Fitting a minibinder to a CRAL-TRIO protein

The surface this binder covers is mostly helical and largely hydrophobic, with leucine, isoleucine, valine and aromatic side chains interspersed with serines and lysines. It belongs to a CRAL-TRIO domain-containing protein from Basidiomycota. The structures and outcomes here are all computed rather than measured, so read every effect on binding as a prediction.

Target sequence: MATTTDHLSGHPGHLNEAQQTALTQFRENLTKDALIPADRDTVVQTLGYDRFDDQTLLRFLRARKFDLVRAQAMWADNEKWRKEFGADEIAANGFDYPEGREVTKYYPQFYHKTDREGRPVYIEQLGKLDVNKLYALTNQDRQLKKLVSEYELFLKDRLPASSKESGHLVETSCTIMDLYNAGISTFYKVKDYVSAASSVGQNNYPETMGHMFIINAPYLFSTVWSLIKPWLDEATVRKIHILGKNYKKELQEYIPAENLPASLGGTCNCAGGCEYSNAGPWNPTSQA

Starting binder: MLSEKEIAKKAIEILKSGDLSSEDLEDFGVSALFFGEKPERLLKKALELKSKLDPEEAYKEFREFASKFYDEEEVEKYVEVFKKLF

The two are predicted to dock like this:
């Protein structure tokens, strides 16, 4: 028997009275404790986007089920992390990553167009990892800084552009993790990076994932998913999709064929490669 | 075509069989990392205890381990899931 759930509960335009009261109180508490800058406008101008808006506060509230004490603790930890990591500097100035084009050859991680709901599509192809060549070019600290720069661009540029293009608020990504030819040795080689990346996403950029499609997974990976699923909350489980051999058709239920690279069963063949084009609403020249 | 329920049942049967090497158990743990810190932490400990201890000892030690990180209601929920591996 199907249950009806408002999956947008706690999002802008979808607050019940208790949630609206919690948002108001959360902002007051953060302001009182100086966890939102006194001159918010100056900081917003420096960063190039407003990370103190209702949308951002709501991500932290949802991540802690609108528990004000836990949400404030999460926010405060995030503010401390941003200062220690230099995340605001990255947001304002970008991250200088000249090796990025070569890194992409040996560990592709890129945004490419949008899904049917306007979500920026993020593609990671772990099976192409060449760890020796990768770490001849870069290191884990710089990889993590690049990841944070992409989260900041996601919030600052990609989501607003996608929202404008689609005509509705877009708040989350559509991720494709392609495990084609990824053996267990690949997982071991990147585990430290994956652990750090997962921590950043969960603790510092909560509520940014809309869907995660895992394709070409080894049988072991599907087995592990089946074992751990009961330890995860239902909202998380609904966002994660392990697709089988028909993934090319299944992806197109969510992503238009013209937005999906041909290598993943779509019809997009960007000049120079979809992994390099930065195609999407955030890049006006890519829409030709 | 195997349904999600059928895949889950097969996964439990493989673990109950005891045919997995210590390398296979480590492979399960590192694979769980891709789903987050909580599932990795819980699965790695669960597999370790299952491989070393009889069920009642394993439940006790798993409960003690999880209590270091999670509240009592969550811990008991996680223990009940762990028991299904036996």
């Amino acid at each position: 028997m199907a249950t009806t759930t408002d999956h947008l509960s706690g999002h802008p335009g979808h607050l019940n009275e208790a949630q609206q009261t919690a948002l108001t109180q959360f902002r007051e508490n953060l302001t009182k404790d100086a966890l939102i800058p006194a001159d918010r406008d100056t900081v917003v101008q420096t960063l190039g986007y407003d990370r103190f808006d209702d949308q951002t506060l709501l991500r932290f509230l949802r991540a802690r089920k609108f528990d004000l004490v836990r949400a404030q603790a999460m926010w405060a930890d995030n503010e401390k992390w941003r200062k220690e990591f230099g995340a605001d500097e990255i947001a304002a100035n970008g991250f200088d990553y000249p090796e990025g084009r070569e890194v992409t050859k040996y560990y592709p991680q890129f945004y490419h167009k949008t899904d049917r709901e306007g979500r920026p599509v993020y593609i990671e192809q772990l099976g192409k990892l060449d760890v020796n060549k990768l770490y001849a070019l870069t290191n884990q600290d710089r990889q993590l800084k690049k990841l944070v720069s992409e989260y900041e661009l996601f919030l600052k540029d990609r989501l607003p552009a996608s929202s404008k293009e689609s005509g509705h608020l877009v708040e989350t990504s559509c991720t494709i993790m392609d495990l084609y030819n990824a053996g267990i040795s690949t997982f071991y080689k990147v585990k430290d990076y994956v652990s750090a990346a997962s921590s950043v996403g969960q603790n510092n950029y909560p509520e940014t994932m809309g869907h995660m499609f895992i394709i070409n997974a080894p049988y072991l990976f599907s087995t592990v998913w089946s074992l751990i699923k009961p330890w995860l909350d239902e909202a998380t489980v609904r966002k994660i999709h392990i697709l089988g051999k028909n993934y090319k058709k299944e992806l197109q239920e969510y992503i238009p064929a013209e937005n999906l690279p041909a290598s993943l069963g779509g019809t997009c063949n960007c000049a120079g490669g979809c992994e390099y084009s930065n195609a999407g609403p955030w890049n006006p020249t890519s829409q030709a | 075509m195997l349904s999600e329920k059928e895949i889950a049942k097969k996964a439990i049967e493989i673990l109950k069989s005891g045919d997995l090497s210590s390398e296979d158990l480590e492979d399960f743990g590192v694979s769980a990392l891709f789903f987050g810190e909580k599932p990795e932490r819980l699965l790695k400990k669960a597999l370790e205890l299952k491989s070393k201890l009889d069920p009642e000892e394993a439940y006790k030690e798993f409960r003690e381990f999880a209590s270091k990180f999670y509240d009592e209601e969550e811990v008991e929920k996680y223990v009940e899931v762990f028991k299904k591996l036996f």

The binder has 86 residues in five helices. Swaps are always in the binder, and every residue mentioned with a number above 100 is the target's. Each mutant is built from, and compared with, the best design so far, called the working design.

1. Q: Binder D27, in helix 2, rests against target I184 and hydrogen-bonds to Y188, while L33 lies on target K191, V194 and S195. If I order D27E+L33F, should I expect better or worse binding? A: Far worse, by prediction, so the starting design stays. The mutant has no reliable placement on the target. The longer acid may misalign the hydrogen bonds, or the new ring may crowd its neighbors, but the effects cannot be separated.

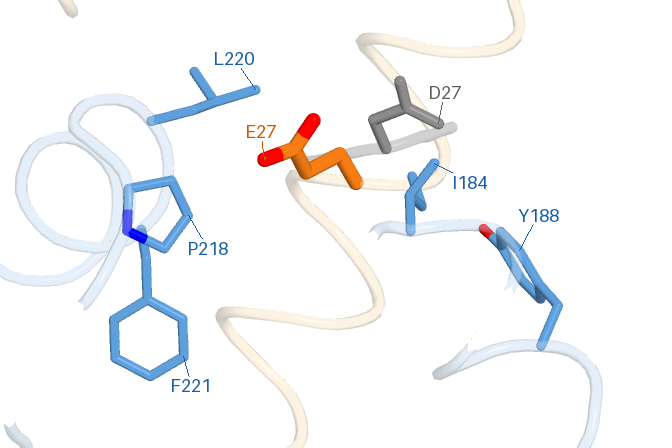
D27E near target I184, Y188 and L220, with the old side chain gray, the new one orange and target residues blue. Only one of the repeated predictions is pictured each time, with dashes for its possible hydrogen bonds; some don't hold up in repeat predictions, and the text doesn't count them.

2. Q: In helix 1, binder E4 leans on target K229 and forms a salt bridge with it. Does E4D weaken or strengthen binding? A: It strengthens predicted binding and joins the working design. D4 keeps the salt bridge without the packing. Aspartate is one carbon shorter, so it may pair with the lysine while giving up less freedom of movement.

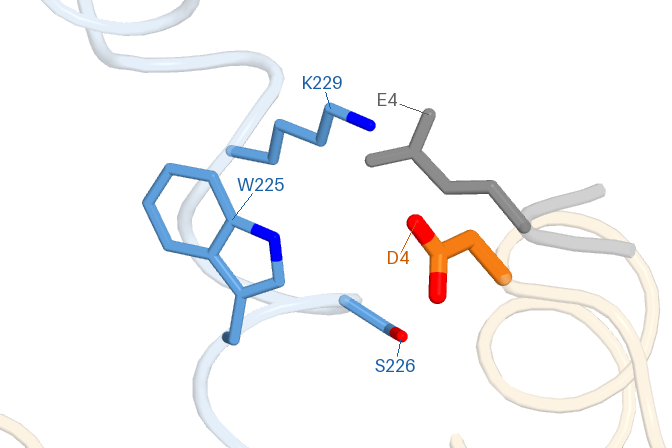
E4D beside target W225, S226 and K229.

3. Q: Binder K5 has no lasting target contact, and S31 in helix 2 touches target F187 and V224. Is K5E+S31I deleterious to binding? A: No, it is predicted to be advantageous, and both swaps carry forward. E5 has no steady partner either, but I31 adds target I184, L220 and F221. Binder K38 gains a hydrogen bond to the W231 backbone, while F34 and F35 lose some packing. Filling a hydrophobic hollow with isoleucine is the likely benefit, though E5 may contribute.

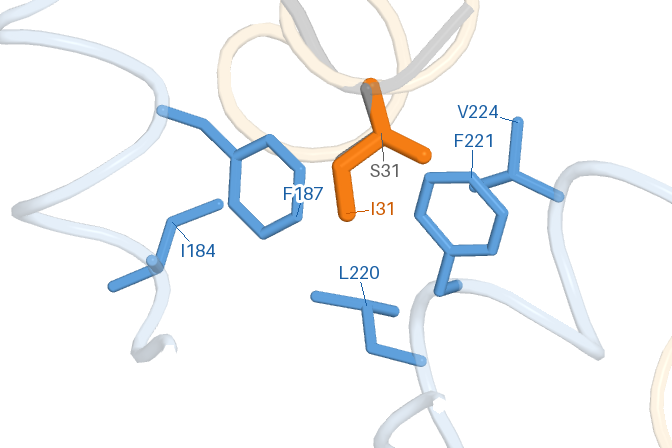
S31I among target I184, F187, L220, F221 and V224.

4. Q: Consider D27I+K77V. Binder D27 contacts target I184 and Y188, while K77 in helix 5 has no steady target partner. Does the pair raise, lower or preserve binding? A: It lowers predicted binding sharply and is dropped. No dependable bound arrangement emerges. Isoleucine cannot replace aspartate's side-chain hydrogen bonding to Y188, a plausible cause, although K77V is not tested alone.

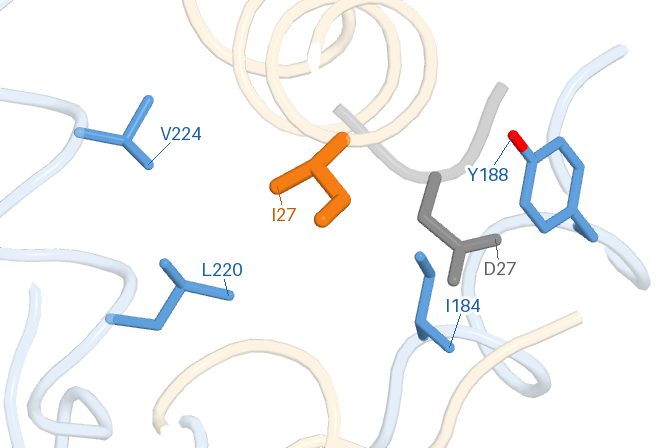
D27I with target I184, Y188, L220 and V224.

5. Q: Binder M1 makes no persistent target contact, whereas F28 in helix 2 nestles against target L220, V224 and L227. What is the expected outcome of M1R+F28Q? A: Probably greatly diminished binding, so the working design stands. Where the mutant sits is uncertain. Of the two swaps, the likelier culprit is the one that puts a polar amide against a hydrophobic patch.

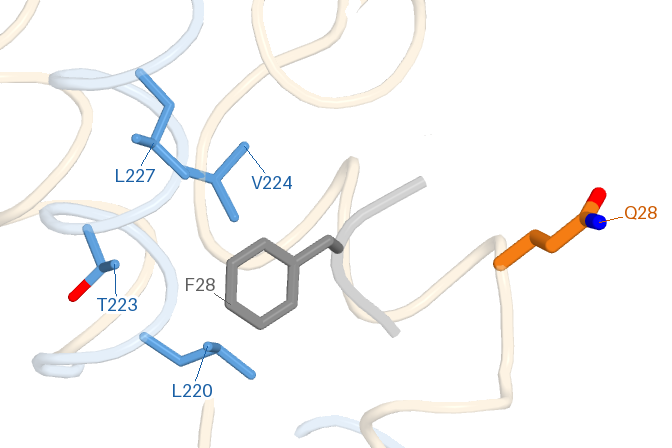
F28Q laid onto the earlier design's pose, near target L220, T223, V224 and L227.

6. Q: Binder D27 hydrogen-bonds to target Y188, and K38 in helix 3 to the W231 backbone. What does D27F+K38A do to binding? A: It severely impairs modelled binding and is not kept. F27 lies against target I184 and L220, but both positions lose their hydrogen bonds. Binder E26 and V30 also let go of Y188, while L33 reaches target S198 and F34 reaches M177. The new contacts apparently cannot make up for the polar anchors.

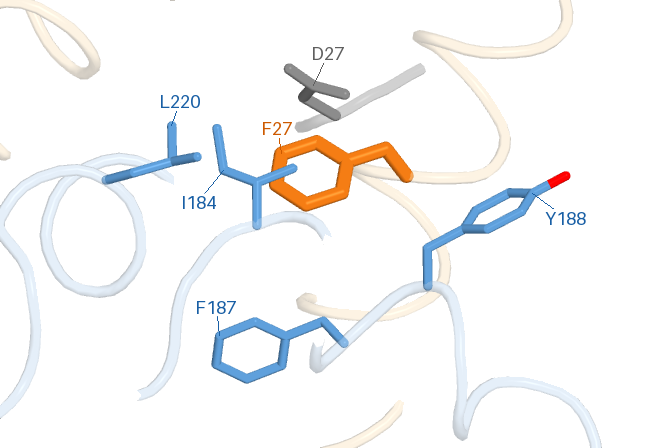
D27F beside target I184, F187, Y188 and L220.

7. Q: Binder P39 in helix 3 meets target I228 and L232, and F62 in helix 4 presses on W231. Would ordering P39A+F62G get me a better or worse binder? A: Much worse, with predicted binding dropping steeply, so neither swap stays. The complex cannot be modelled with confidence. Both swaps remove hydrophobic surface, and glycine may also loosen helix 4.

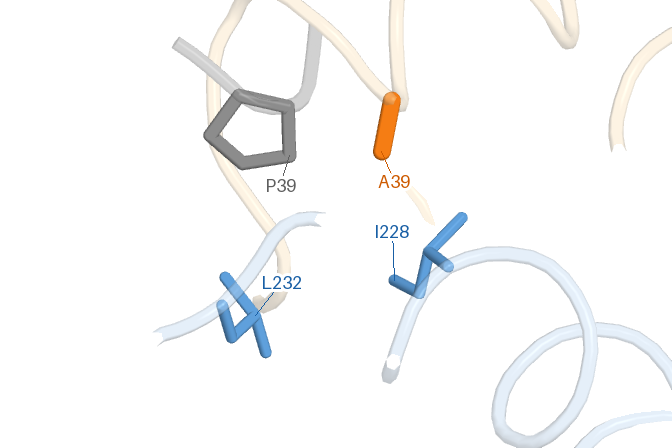
P39A next to target I228 and L232.

8. Q: Binder A8, in helix 1, only grazes target S226. Does A8G weaken or strengthen binding? A: Neither. Predicted binding is about steady, and the working design keeps its alanine. G8 still brushes S226, and binder F34 picks up target M177 and F221. The methyl group seems to add little at this stage.

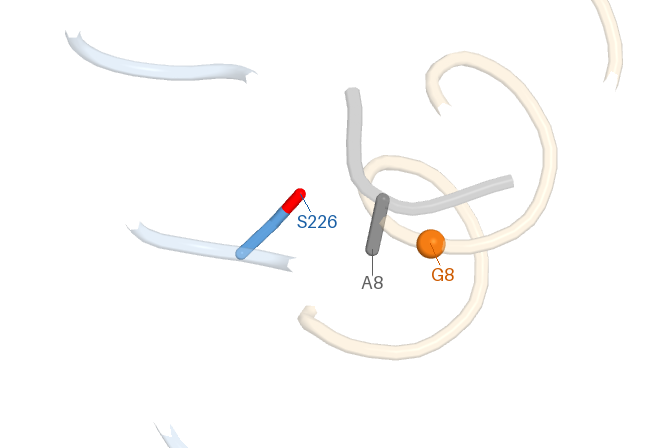
A8G opposite target S226.

9. Q: Binder L2, in the opening loop, has no regular target contact, and L15 in helix 1 touches target L227. Is L2E+L15I deleterious? A: No, the computed effect is favorable, and both swaps enter the working design. E2 hydrogen-bonds to target Y219, and I15 stays on L227. Binder D4 gains a hydrogen bond to W225 and I7 settles against T223 and S226, though L43 leaves L227. Helix 1 appears better seated, which could reflect either swap or both.

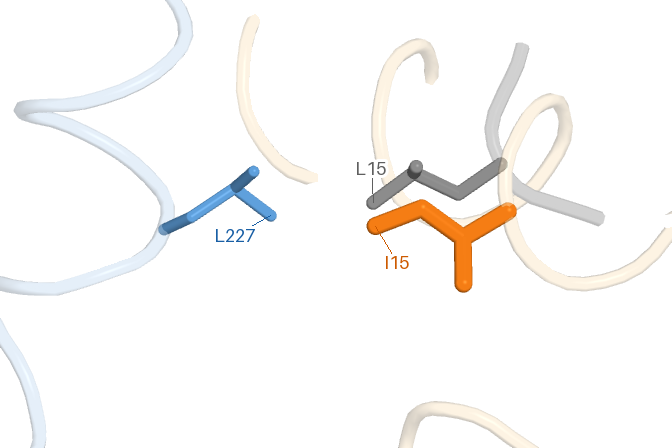
L15I alongside target L227.

10. Q: Consider L42Y, at a helix 3 leucine that sits against target W231. Does it raise, lower or preserve binding? A: It lowers computed binding greatly, so leucine stays. No trustworthy pose is available to show new contacts. Tyrosine's larger ring and polar hydroxyl probably fit poorly among the side chains surrounding the tryptophan.

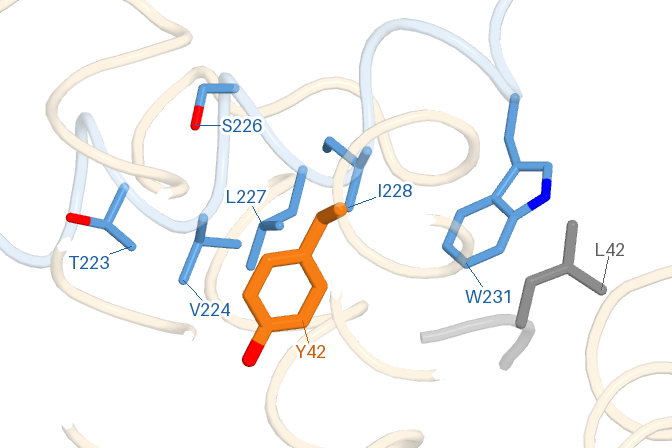
L42Y laid onto the earlier design's pose, near target L227, I228 and W231.

11. Q: Binder I31 contacts target I184, L220, F221 and V224, and K38 hydrogen-bonds to the W231 backbone. What should we expect from I31S+K38R? A: Probably much weaker binding, and the mutant is set aside. S31 retains only V224, and R38 merely skims W231. Binder E2, D4 and I7 lose their links to target Y219, W225 and T223, respectively. Together with mutant 3, this suggests that position 31 needs hydrophobic bulk, though neither mutant isolates it.

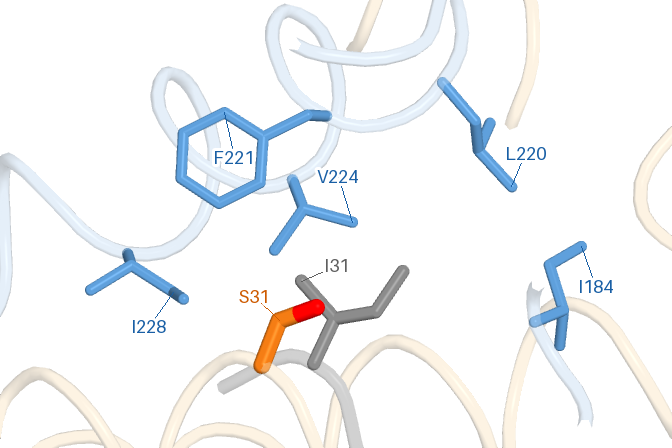
I31S among target I184, L220, F221, V224 and I228.

12. Q: Binder A46, in helix 3, tucks against target W231. How does A46I affect binding? A: It is predicted to impair binding heavily, so alanine remains. I46 still touches W231, but binder D4 and K38 lose their hydrogen bonds to W225 and W231, and F34 leaves V190, while A11 gains T223. The bulkier, branched side chain may nudge the whole binder out of position.

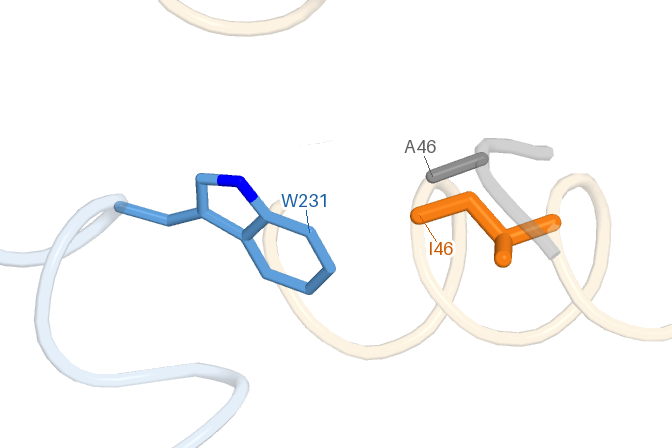
A46I beside target W231.

13. Q: Binder E2 hydrogen-bonds to target Y219, and D4 has a hydrogen bond to W225 and a salt bridge with K229. If I order E2I+D4E, is it likely to bind better or worse? A: Worse. Expected binding drops, and the working design is unchanged. I2 hardly reaches Y219, while E4 keeps both interactions. Binder I7 loses target S226, and I31 regains F187. The missing Y219 bond may matter, as may the longer acid, which also fares worse in the comparison for mutant 2.

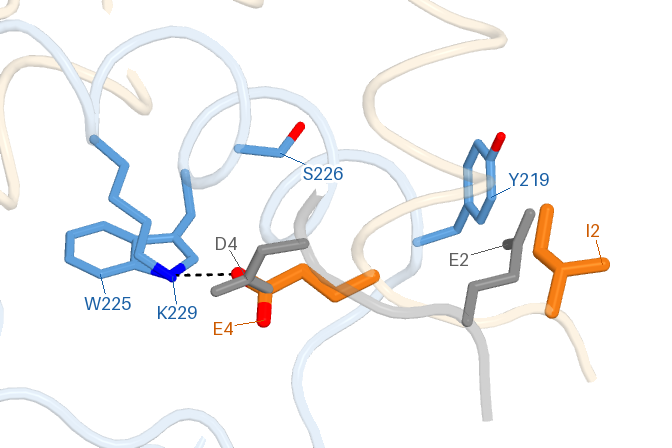
E2I+D4E with target Y219, W225, S226 and K229.

14. Q: Binder A8 now rests on target S226, and L43 in helix 3 on I228 and W231. Does A8I+L43I weaken or strengthen binding? A: It weakens predicted binding by a wide margin and is discarded. I43 adds target L227 and binder A32 meets I228, but I8 has no stable contact. Binder E2, D4 and I7 lose Y219, W225 and T223, respectively. Extra bulk at position 8 may unseat helix 1, although L43I could share the blame.

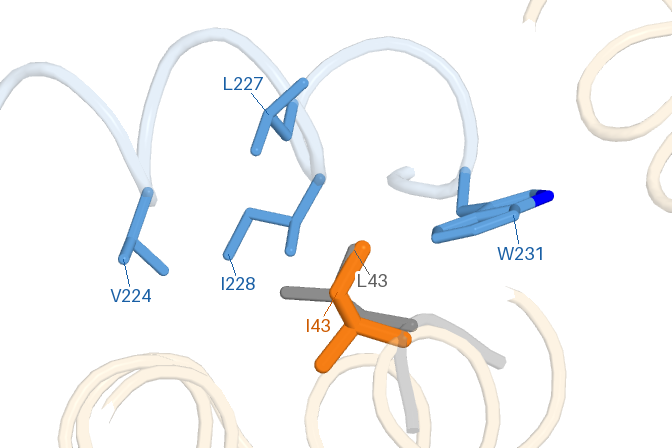
L43I near target V224, L227, I228 and W231.

The best design overall is mutant 9, which carries L2E+E4D+K5E+L15I+S31I relative to the start. It is predicted to bind far better than the starting binder, with a confidently modelled interface.

Final sequence: MESDEEIAKKAIEIIKSGDLSSEDLEDFGVIALFFGEKPERLLKKALELKSKLDPEEAYKEFREFASKFYDEEEVEKYVEVFKKLF

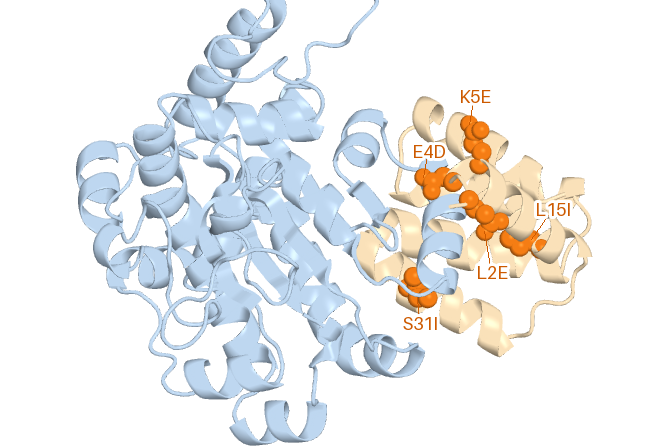
The final complex, with the target pale blue, the binder pale orange and side chains that differ from the start as orange spheres.

Against this target, the predictions favor a hydrophobic face on binder helix 2, made of F28, V30, I31, L33, F34 and F35, covering the region around target I184, F187, F221 and V224. Beside it they favor aspartate at 27, hydrogen-bonded to target Y188. Glutamate, isoleucine and phenylalanine there all fare badly, though each comes with a second swap.

Target W231 appears to want a close-fitting cradle, supplied by binder L42, L43, A46, F62, Y78 and V81, with K38 bonding to its backbone and P39 packed nearby. At the binder's N-terminal end, the predictions favor E2 reaching target Y219, a short acid at 4 for W225 and K229, and nonpolar residues at 7, 11 and 15 along the target helix that carries L227.

They argue most directly against larger side chains at binder positions 42 and 46. With less certainty, because the swaps come in pairs, they also discourage bulk at 8, polar residues at 28 or 31, and trimming P39 and F62.